A phenylalanine lies at the centre of this site on acetolactate synthase, offering its strand backbone to an antibody Fv between a methionine-bearing helix and a patch of charged side chains. All structures and outcomes here are computed; none comes from an experiment.

Target sequence: MIALTVRIDTLDALNVRLALHRALGDRIGVYLLSVDHAHAQSTLELQCERGELDAMMAAIMRGLPCAEFGPARPAAAITER

Starting Fv: VH: QVQLQESGPGLVKPSETLSLTCTVSGFSDDFYQWHWVRQAPGKGLEWLGVINNYGVAMYNTPFTSRLTISVDTSKNQFSLKLSSVTAADTAVYYCARRRSGAFAHWGQGTLVTVSS VL: EIVLTQSPDFQSVTPKEKVTITCRASQSVGNYLHWYQQKPDQSPKLLIKHASTLQSGIPSRFSGSGSGTDFTLTINSLEAEDAATYYCQQSSSYLTTFGQGTKLEIK

In silico complex, binder last:
Amino acid sequence: MIALTVRIDTLDALNVRLALHRALGDRIGVYLLSVDHAHAQSTLELQCERGELDAMMAAIMRGLPCAEFGPARPAAAITER
Amino acid sequence: QVQLQESGPGLVKPSETLSLTCTVSGFSDDFYQWHWVRQAPGKGLEWLGVINNYGVAMYNTPFTSRLTISVDTSKNQFSLKLSSVTAADTAVYYCARRRSGAFAHWGQGTLVTVSS
Amino acid sequence: EIVLTQSPDFQSVTPKEKVTITCRASQSVGNYLHWYQQKPDQSPKLLIKHASTLQSGIPSRFSGSGSGTDFTLTINSLEAEDAATYYCQQSSSYLTTFGQGTKLEIK
Repeated sequence: MIALTVRIDTLDALNVRLALHRALGDRIGVYLLSVDHAHAQSTLELQCERGELDAMMAAIMRGLPCAEFGPARPAAAITER
Repeated sequence: QVQLQESGPGLVKPSETLSLTCTVSGFSDDFYQWHWVRQAPGKGLEWLGVINNYGVAMYNTPFTSRLTISVDTSKNQFSLKLSSVTAADTAVYYCARRRSGAFAHWGQGTLVTVSS
Repeated sequence: EIVLTQSPDFQSVTPKEKVTITCRASQSVGNYLHWYQQKPDQSPKLLIKHASTLQSGIPSRFSGSGSGTDFTLTINSLEAEDAATYYCQQSSSYLTTFGQGTKLEIK
């Protein structure tokens, strides 16, 4: 599993979740990490399998043109903890 | 804050490859999208493409066959290569950083002339 | 491709007059429309983002309005230093585009 940090406009936060689930299915975890009120931006963590990372990034760049990519790191599988 | 600096040859022969590098400094967060924009003399601005820190790039439609953008994160640099150039590719080339859809930070631009 | 059409292409203006520049998008861009000023031999300078948000350090005589397809940049009481070319830019699509530009000159 890979956890990718993405920064988006806060006004797009709900639409981001909906667009990602429609385009990539429910294999993608979407979690809100923080809100930067000074810039009206939200930081999300997206979780996917390693083999899906490039496809997920390309889909985000097409559907969420204002999105910015931050760090990616290995992540443990989410199982109730 | 963020500073962007273009570098590369100012003169390129027709049919050859135009190659530029943008060096980024003063960067204070971990979010990257690196853009190239050009402006032919006396003309408007034209977006060329974008690359993220992981090498995923997207190009403006007319350039998909000729344009390559690459990134070297160890040097804080990203590069542009435009193949098979003609006089129509003569322009000032800018690197820029976009945030919330707008380009608030630009390099000073570098003129590239395509001439025999 | 979203085409942005600015009007006018060129305008010669007297100092202290009110100036309006329009930008029309070929399809809705919401409020993802931005305005730039460019003086000769300089990089573009961001004036307004998201249709109406004035950027830090930009004089209050600049304002923006509109949403969807029709947008306006207004300069209330033009100053000589405002002679420049102005561009709109949309970021609603990943294929970001610019208007053709509007050149303002001082009479």

The prefixes H: and L: mark the binder's heavy and light chains, and target residues, such as that phenylalanine, F69, have none. Numbering runs sequentially along each chain. Every variant is built on and compared with the working design, the best so far.

## Variant 1: H:G101L

H:G101, in CDR-H3, only grazes C66. My read on H:G101L is a loss in predicted affinity. Leucine rests against P65 and C66, but H:S100 loses its hydrogen bond to D9 and L:Y32 its contact with C66, suggesting that the bulk displaces useful neighbours.

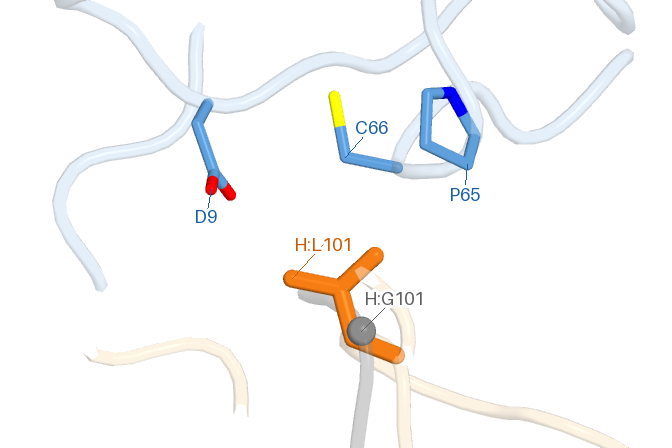
H:G101L near D9, P65 and C66, with the old side chain gray, the new one orange and target residues blue. In every panel, a dashed line is a polar contact in that particular model; only those that persist from model to model count as bonds in the text.

## Variant 2: H:M58D

In CDR-H2, H:M58 lies against the helix residues M61 and R62. With aspartate there, the modelled grip neither tightens nor loosens. A new salt bridge to R62 plausibly offsets the lost packing.

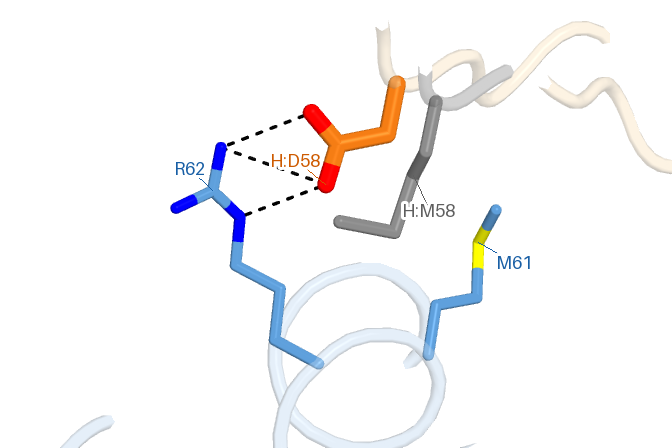
H:M58D beside M61 and R62.

## Variant 3: L:Y94F

L:Y94, in CDR-L3, leans on R62. Changing it to phenylalanine leaves predicted binding about as it is. The ring still meets R62, so the hydroxyl seems dispensable here.

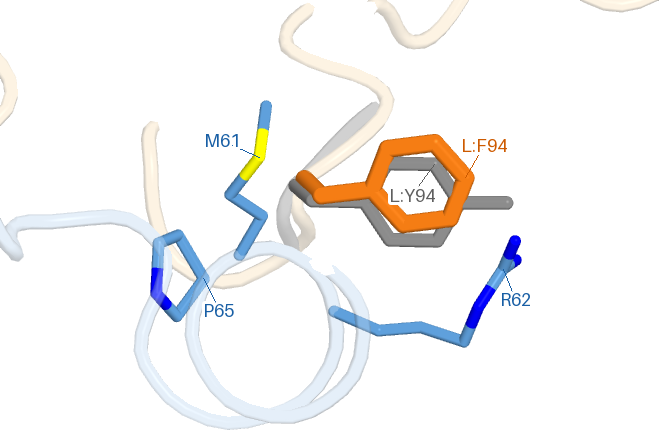
L:Y94F with M61, R62 and P65.

## Variant 4: L:S92L

L:S92, also in CDR-L3, just brushes P65. I read L:S92L as making no real difference to computed affinity. Leucine's contact is equally faint, so it probably buries little extra surface.

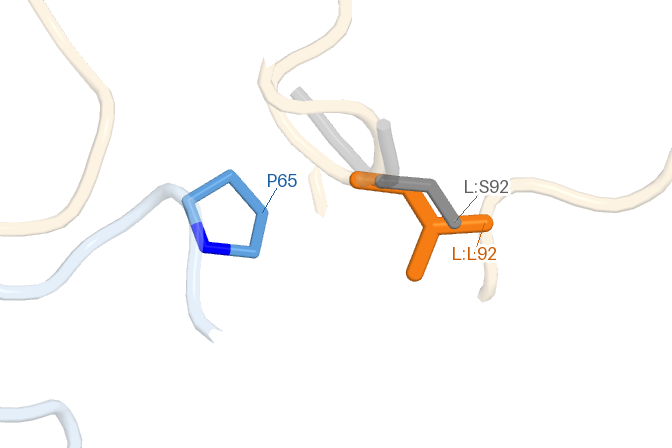
L:S92L near P65.

## Variant 5: H:V56I/H:M58F

Both CDR-H2 residues face the helix: H:V56 touches M57 and M61, and H:M58 touches M61 and R62. The predicted grip tightens, and this becomes the working design. Isoleucine adds contacts with D54 and A58, while phenylalanine spans A58, M61 and R62. Broader hydrophobic coverage likely helps, though neither substitution can be credited alone.

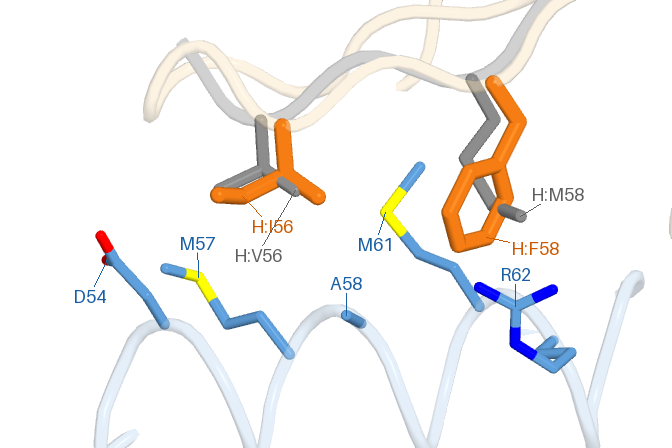
H:V56I/H:M58F with D54, M57, A58, M61 and R62.

## Variant 6: L:S92A

This substitution removes the hydroxyl of L:S92, at the fringe of P65. Its computed effect is to leave binding much as it is. Alanine also only skims P65, as befits a peripheral position.

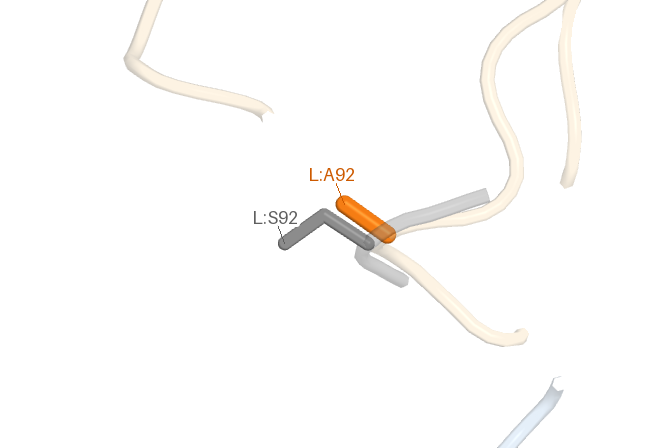
L:S92A, with no target residue close enough to draw.

## Variant 7: H:F58V

The newly installed H:F58 covers A58, M61 and R62. My read on valine here is a drop in expected affinity. It retains only M61, apparently being too short to span the helix surface.

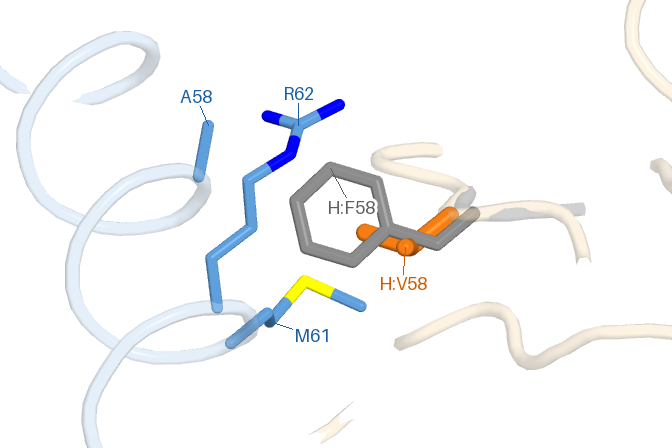
H:F58V beside A58, M61 and R62.

## Variant 8: H:V50Q/L:S93I

H:V50 in CDR-H2 meets M61, while L:S93 in CDR-L3 hardly reaches P65. The variant's modelled grip is essentially unchanged. Glutamine keeps M61 and isoleucine stays marginal, so neither seems to find a new partner.

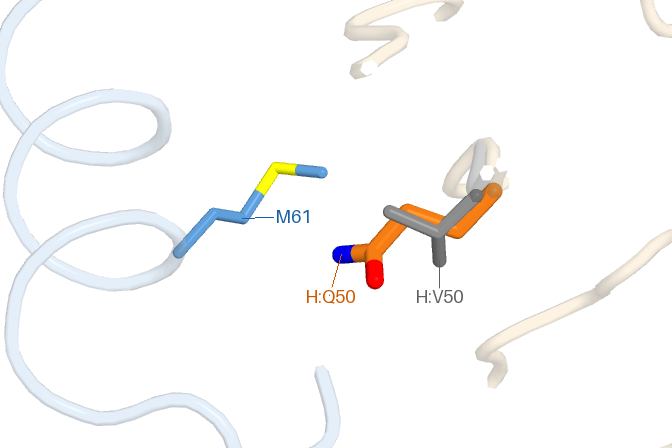
H:V50Q beside M61.

## Variant 9: H:Y54W/L:Y32E

H:Y54 in CDR-H2 contacts M57 and A72 and hydrogen-bonds to the backbone of G70 and A72. L:Y32 in CDR-L1 bonds to D12 and touches C66. What the two substitutions do to predicted binding is weaken it. Tryptophan keeps the packing but loses both backbone bonds, while glutamate gives up its predecessor's contacts and brings negative charge near D9. Either could be responsible.

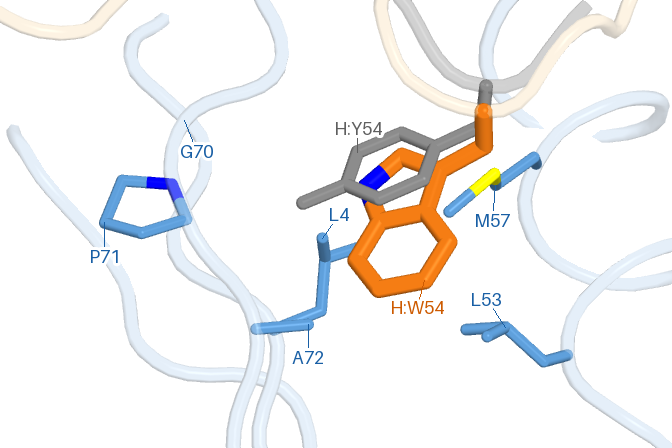
H:Y54W among L4, L53, M57, G70, P71 and A72.

## Variant 10: H:Y32V/L:H50R

H:Y32 in CDR-H1 pairs backbone to backbone with F69, and L:H50 in CDR-L2 grazes D9. I read the prediction as no real change in affinity. Valine loses the backbone bond, while arginine forms a salt bridge with D9, which also trades a hydrogen bond from H:S100 for one from L:Y32. Gains and losses may cancel.

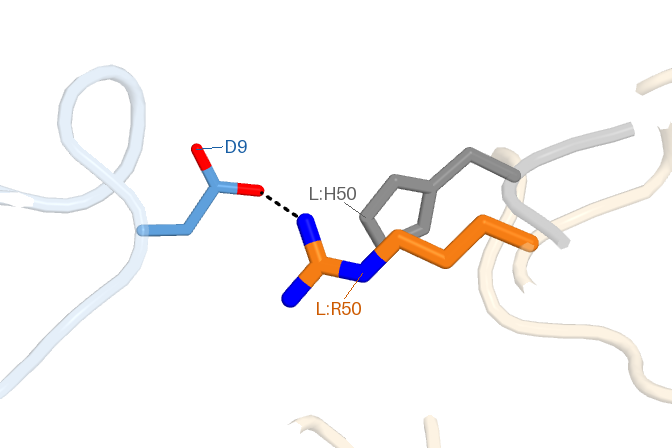
L:H50R beside D9.

## Variant 11: H:R98Q/L:S92A

H:R98 in CDR-H3 hydrogen-bonds to the P65 backbone, and L:S92 skims the same proline. The computed grip tightens, and both substitutions enter the working design. Glutamine bonds to the backbone of P65, C66 and A67 and contacts E68, while H:Q33 and H:Y54 gain packing. Since L:S92A alone is neutral and alanine remains peripheral, the likely cause is glutamine's amide, which can both donate and accept hydrogen bonds.

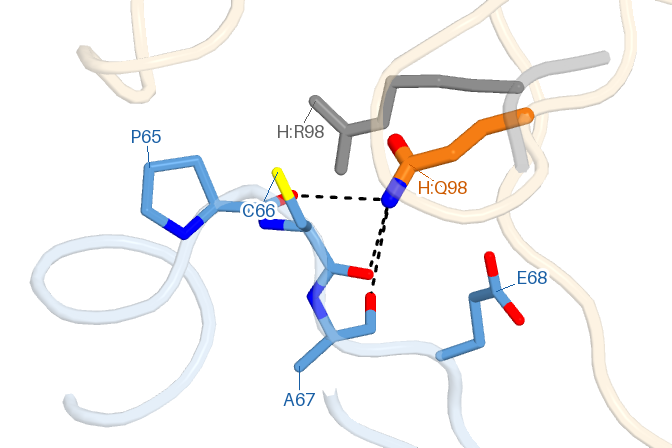
H:R98Q along P65, C66, A67 and E68.

## Variant 12: H:D30T/L:Y94R

H:D30 in CDR-H1 rests on P71; L:Y94 now touches P65 and R62, hydrogen-bonding to the latter. My read on this pair is a large loss in predicted affinity. Threonine makes only glancing contacts. Arginine bonds to the backbone of M61 and P65, but H:Q98 loses its A67 bond and H:Q33 exchanges packing against E68 and F69 for a bond to P65. That central disturbance may explain the loss, whichever substitution causes it.

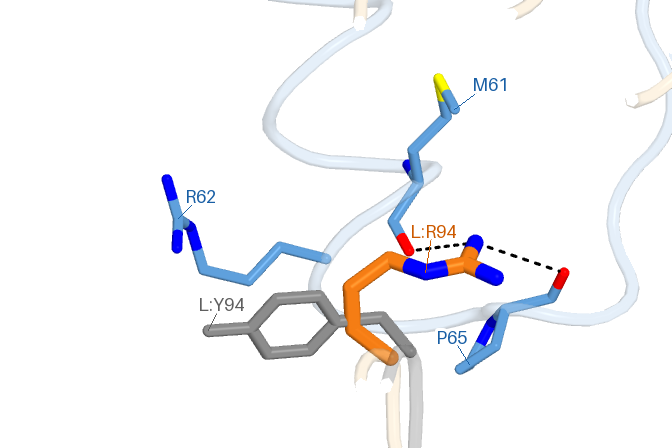
L:Y94R with M61, R62 and P65.

## Variant 13: H:N52F/H:Y54D

In CDR-H2, H:N52 nestles against M61 and F69, while H:Y54 touches L4, M57, F69 and A72 and makes its two backbone bonds. The modelled grip loosens sharply. Phenylalanine adds M57, but aspartate keeps only M57 and approaches the target's D54. Lost anchoring, charge repulsion and crowding by the new ring could all contribute.

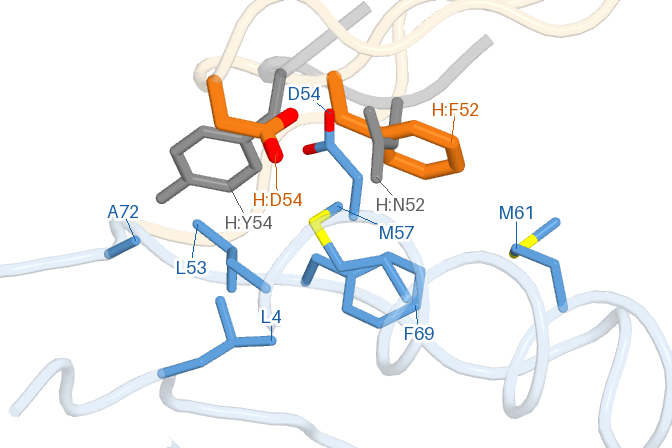
H:N52F/H:Y54D with target residues including D54, M57, M61, F69 and A72.

## Variant 14: H:I56V/H:F58D

Together H:I56 and H:F58 cover the helix from D54 to R62. The substitutions greatly weaken predicted binding. Valine lets go of D54, and aspartate holds only R62, through packing and a salt bridge. The same two residues match the starting design in variant 2, but apparently cannot replace the broader hydrophobic cover acquired since.

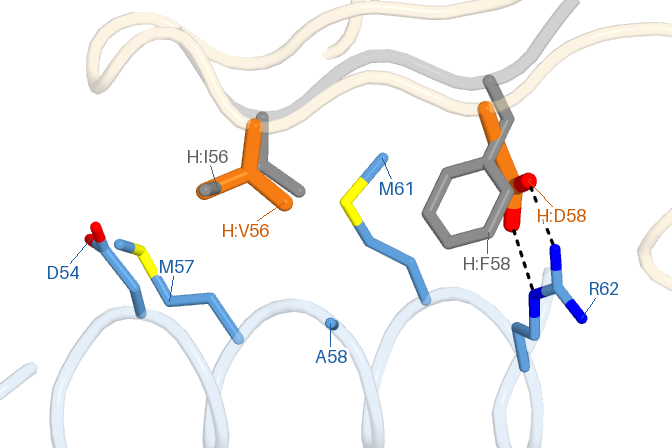
H:I56V/H:F58D with D54, M57, A58, M61 and R62.

## Variant 15: H:N52V

Here H:N52, against M61 and F69, changes alone. I read H:N52V as a steep fall in computed affinity. Valine keeps F69 but swaps M61 for M57, and H:Q33, H:V50 and H:Y54 each lose packing. Asparagine's shape or polarity may keep its neighbours seated.

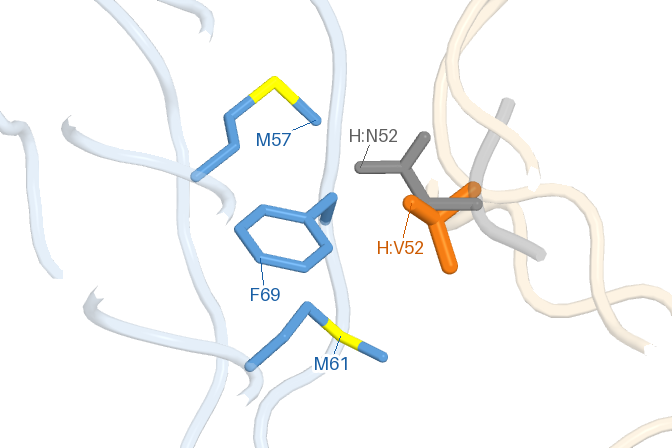
H:N52V among M57, M61 and F69.

## Variant 16: H:W34S

H:W34, in CDR-H1, has no lasting contact with the target. With serine, the predicted grip tightens, and the substitution is kept. Serine has no steady contact either. Elsewhere H:Q33 gains M61 and H:Q98 bonds to E68, and H:R97 no longer sits near the like-charged R7, although H:Q33 loses its A67 bond and H:Y54 its F69 contact. The loops may resettle, but the contacts offer no clear explanation.

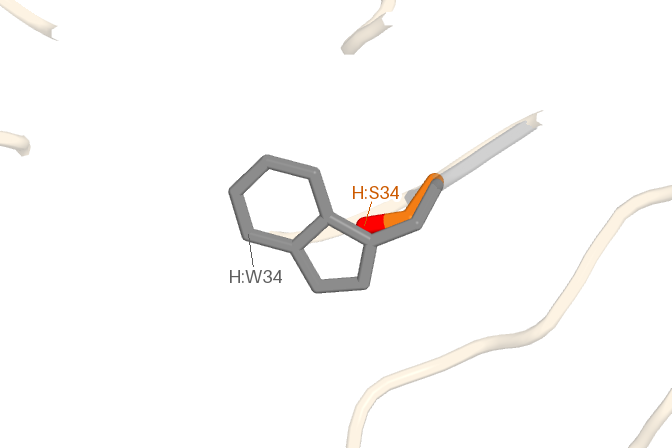
H:W34S, with no target residue near enough to show.

## The resulting design

The best design carries H:W34S/H:V56I/H:M58F/H:R98Q/L:S92A. It is predicted to bind far better than the starting Fv, with a confidently modelled interface.

Final Fv: VH: QVQLQESGPGLVKPSETLSLTCTVSGFSDDFYQSHWVRQAPGKGLEWLGVINNYGIAFYNTPFTSRLTISVDTSKNQFSLKLSSVTAADTAVYYCARQRSGAFAHWGQGTLVTVSS VL: EIVLTQSPDFQSVTPKEKVTITCRASQSVGNYLHWYQQKPDQSPKLLIKHASTLQSGIPSRFSGSGSGTDFTLTINSLEAEDAATYYCQQSASYLTTFGQGTKLEIK

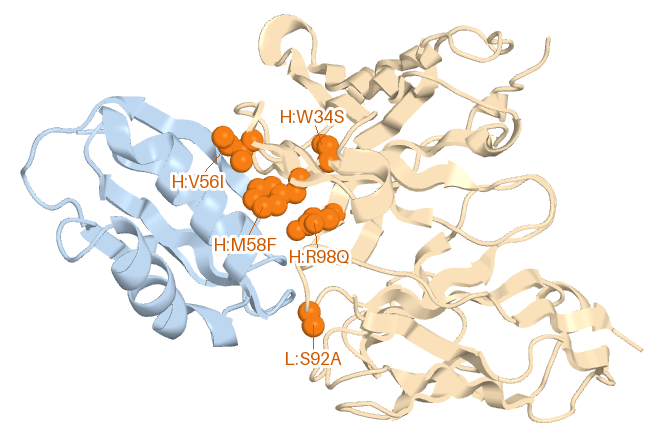
The final complex, with the target pale blue, the binder pale orange and the changed side chains as orange spheres.

The predictions favor large hydrophobic side chains over the target's helix, with H:I56 and H:F58 covering D54 to R62. Along the adjoining loop and strand they favor hydrogen bonds to the backbone, made by the amide of H:Q98 and by H:Y54, although that tyrosine is only ever varied alongside another residue. They also favor retaining H:N52 against M61 and F69, glycine over leucine at H:101, and serine over tryptophan behind the interface at H:34.

Several unvaried residues complete the modelled interface: H:F31 lies across the strands, H:D29 and H:R99 form salt bridges with R7 and D36, and H:S100 bonds to D9 and Q41. L:92, by contrast, appears indifferent to the side chains tried. The predictions argue against shrinking the helix-facing residues and, less certainly, against placing acids near D9 or D54. They also caution against any new contact that comes at the expense of those its neighbours already make.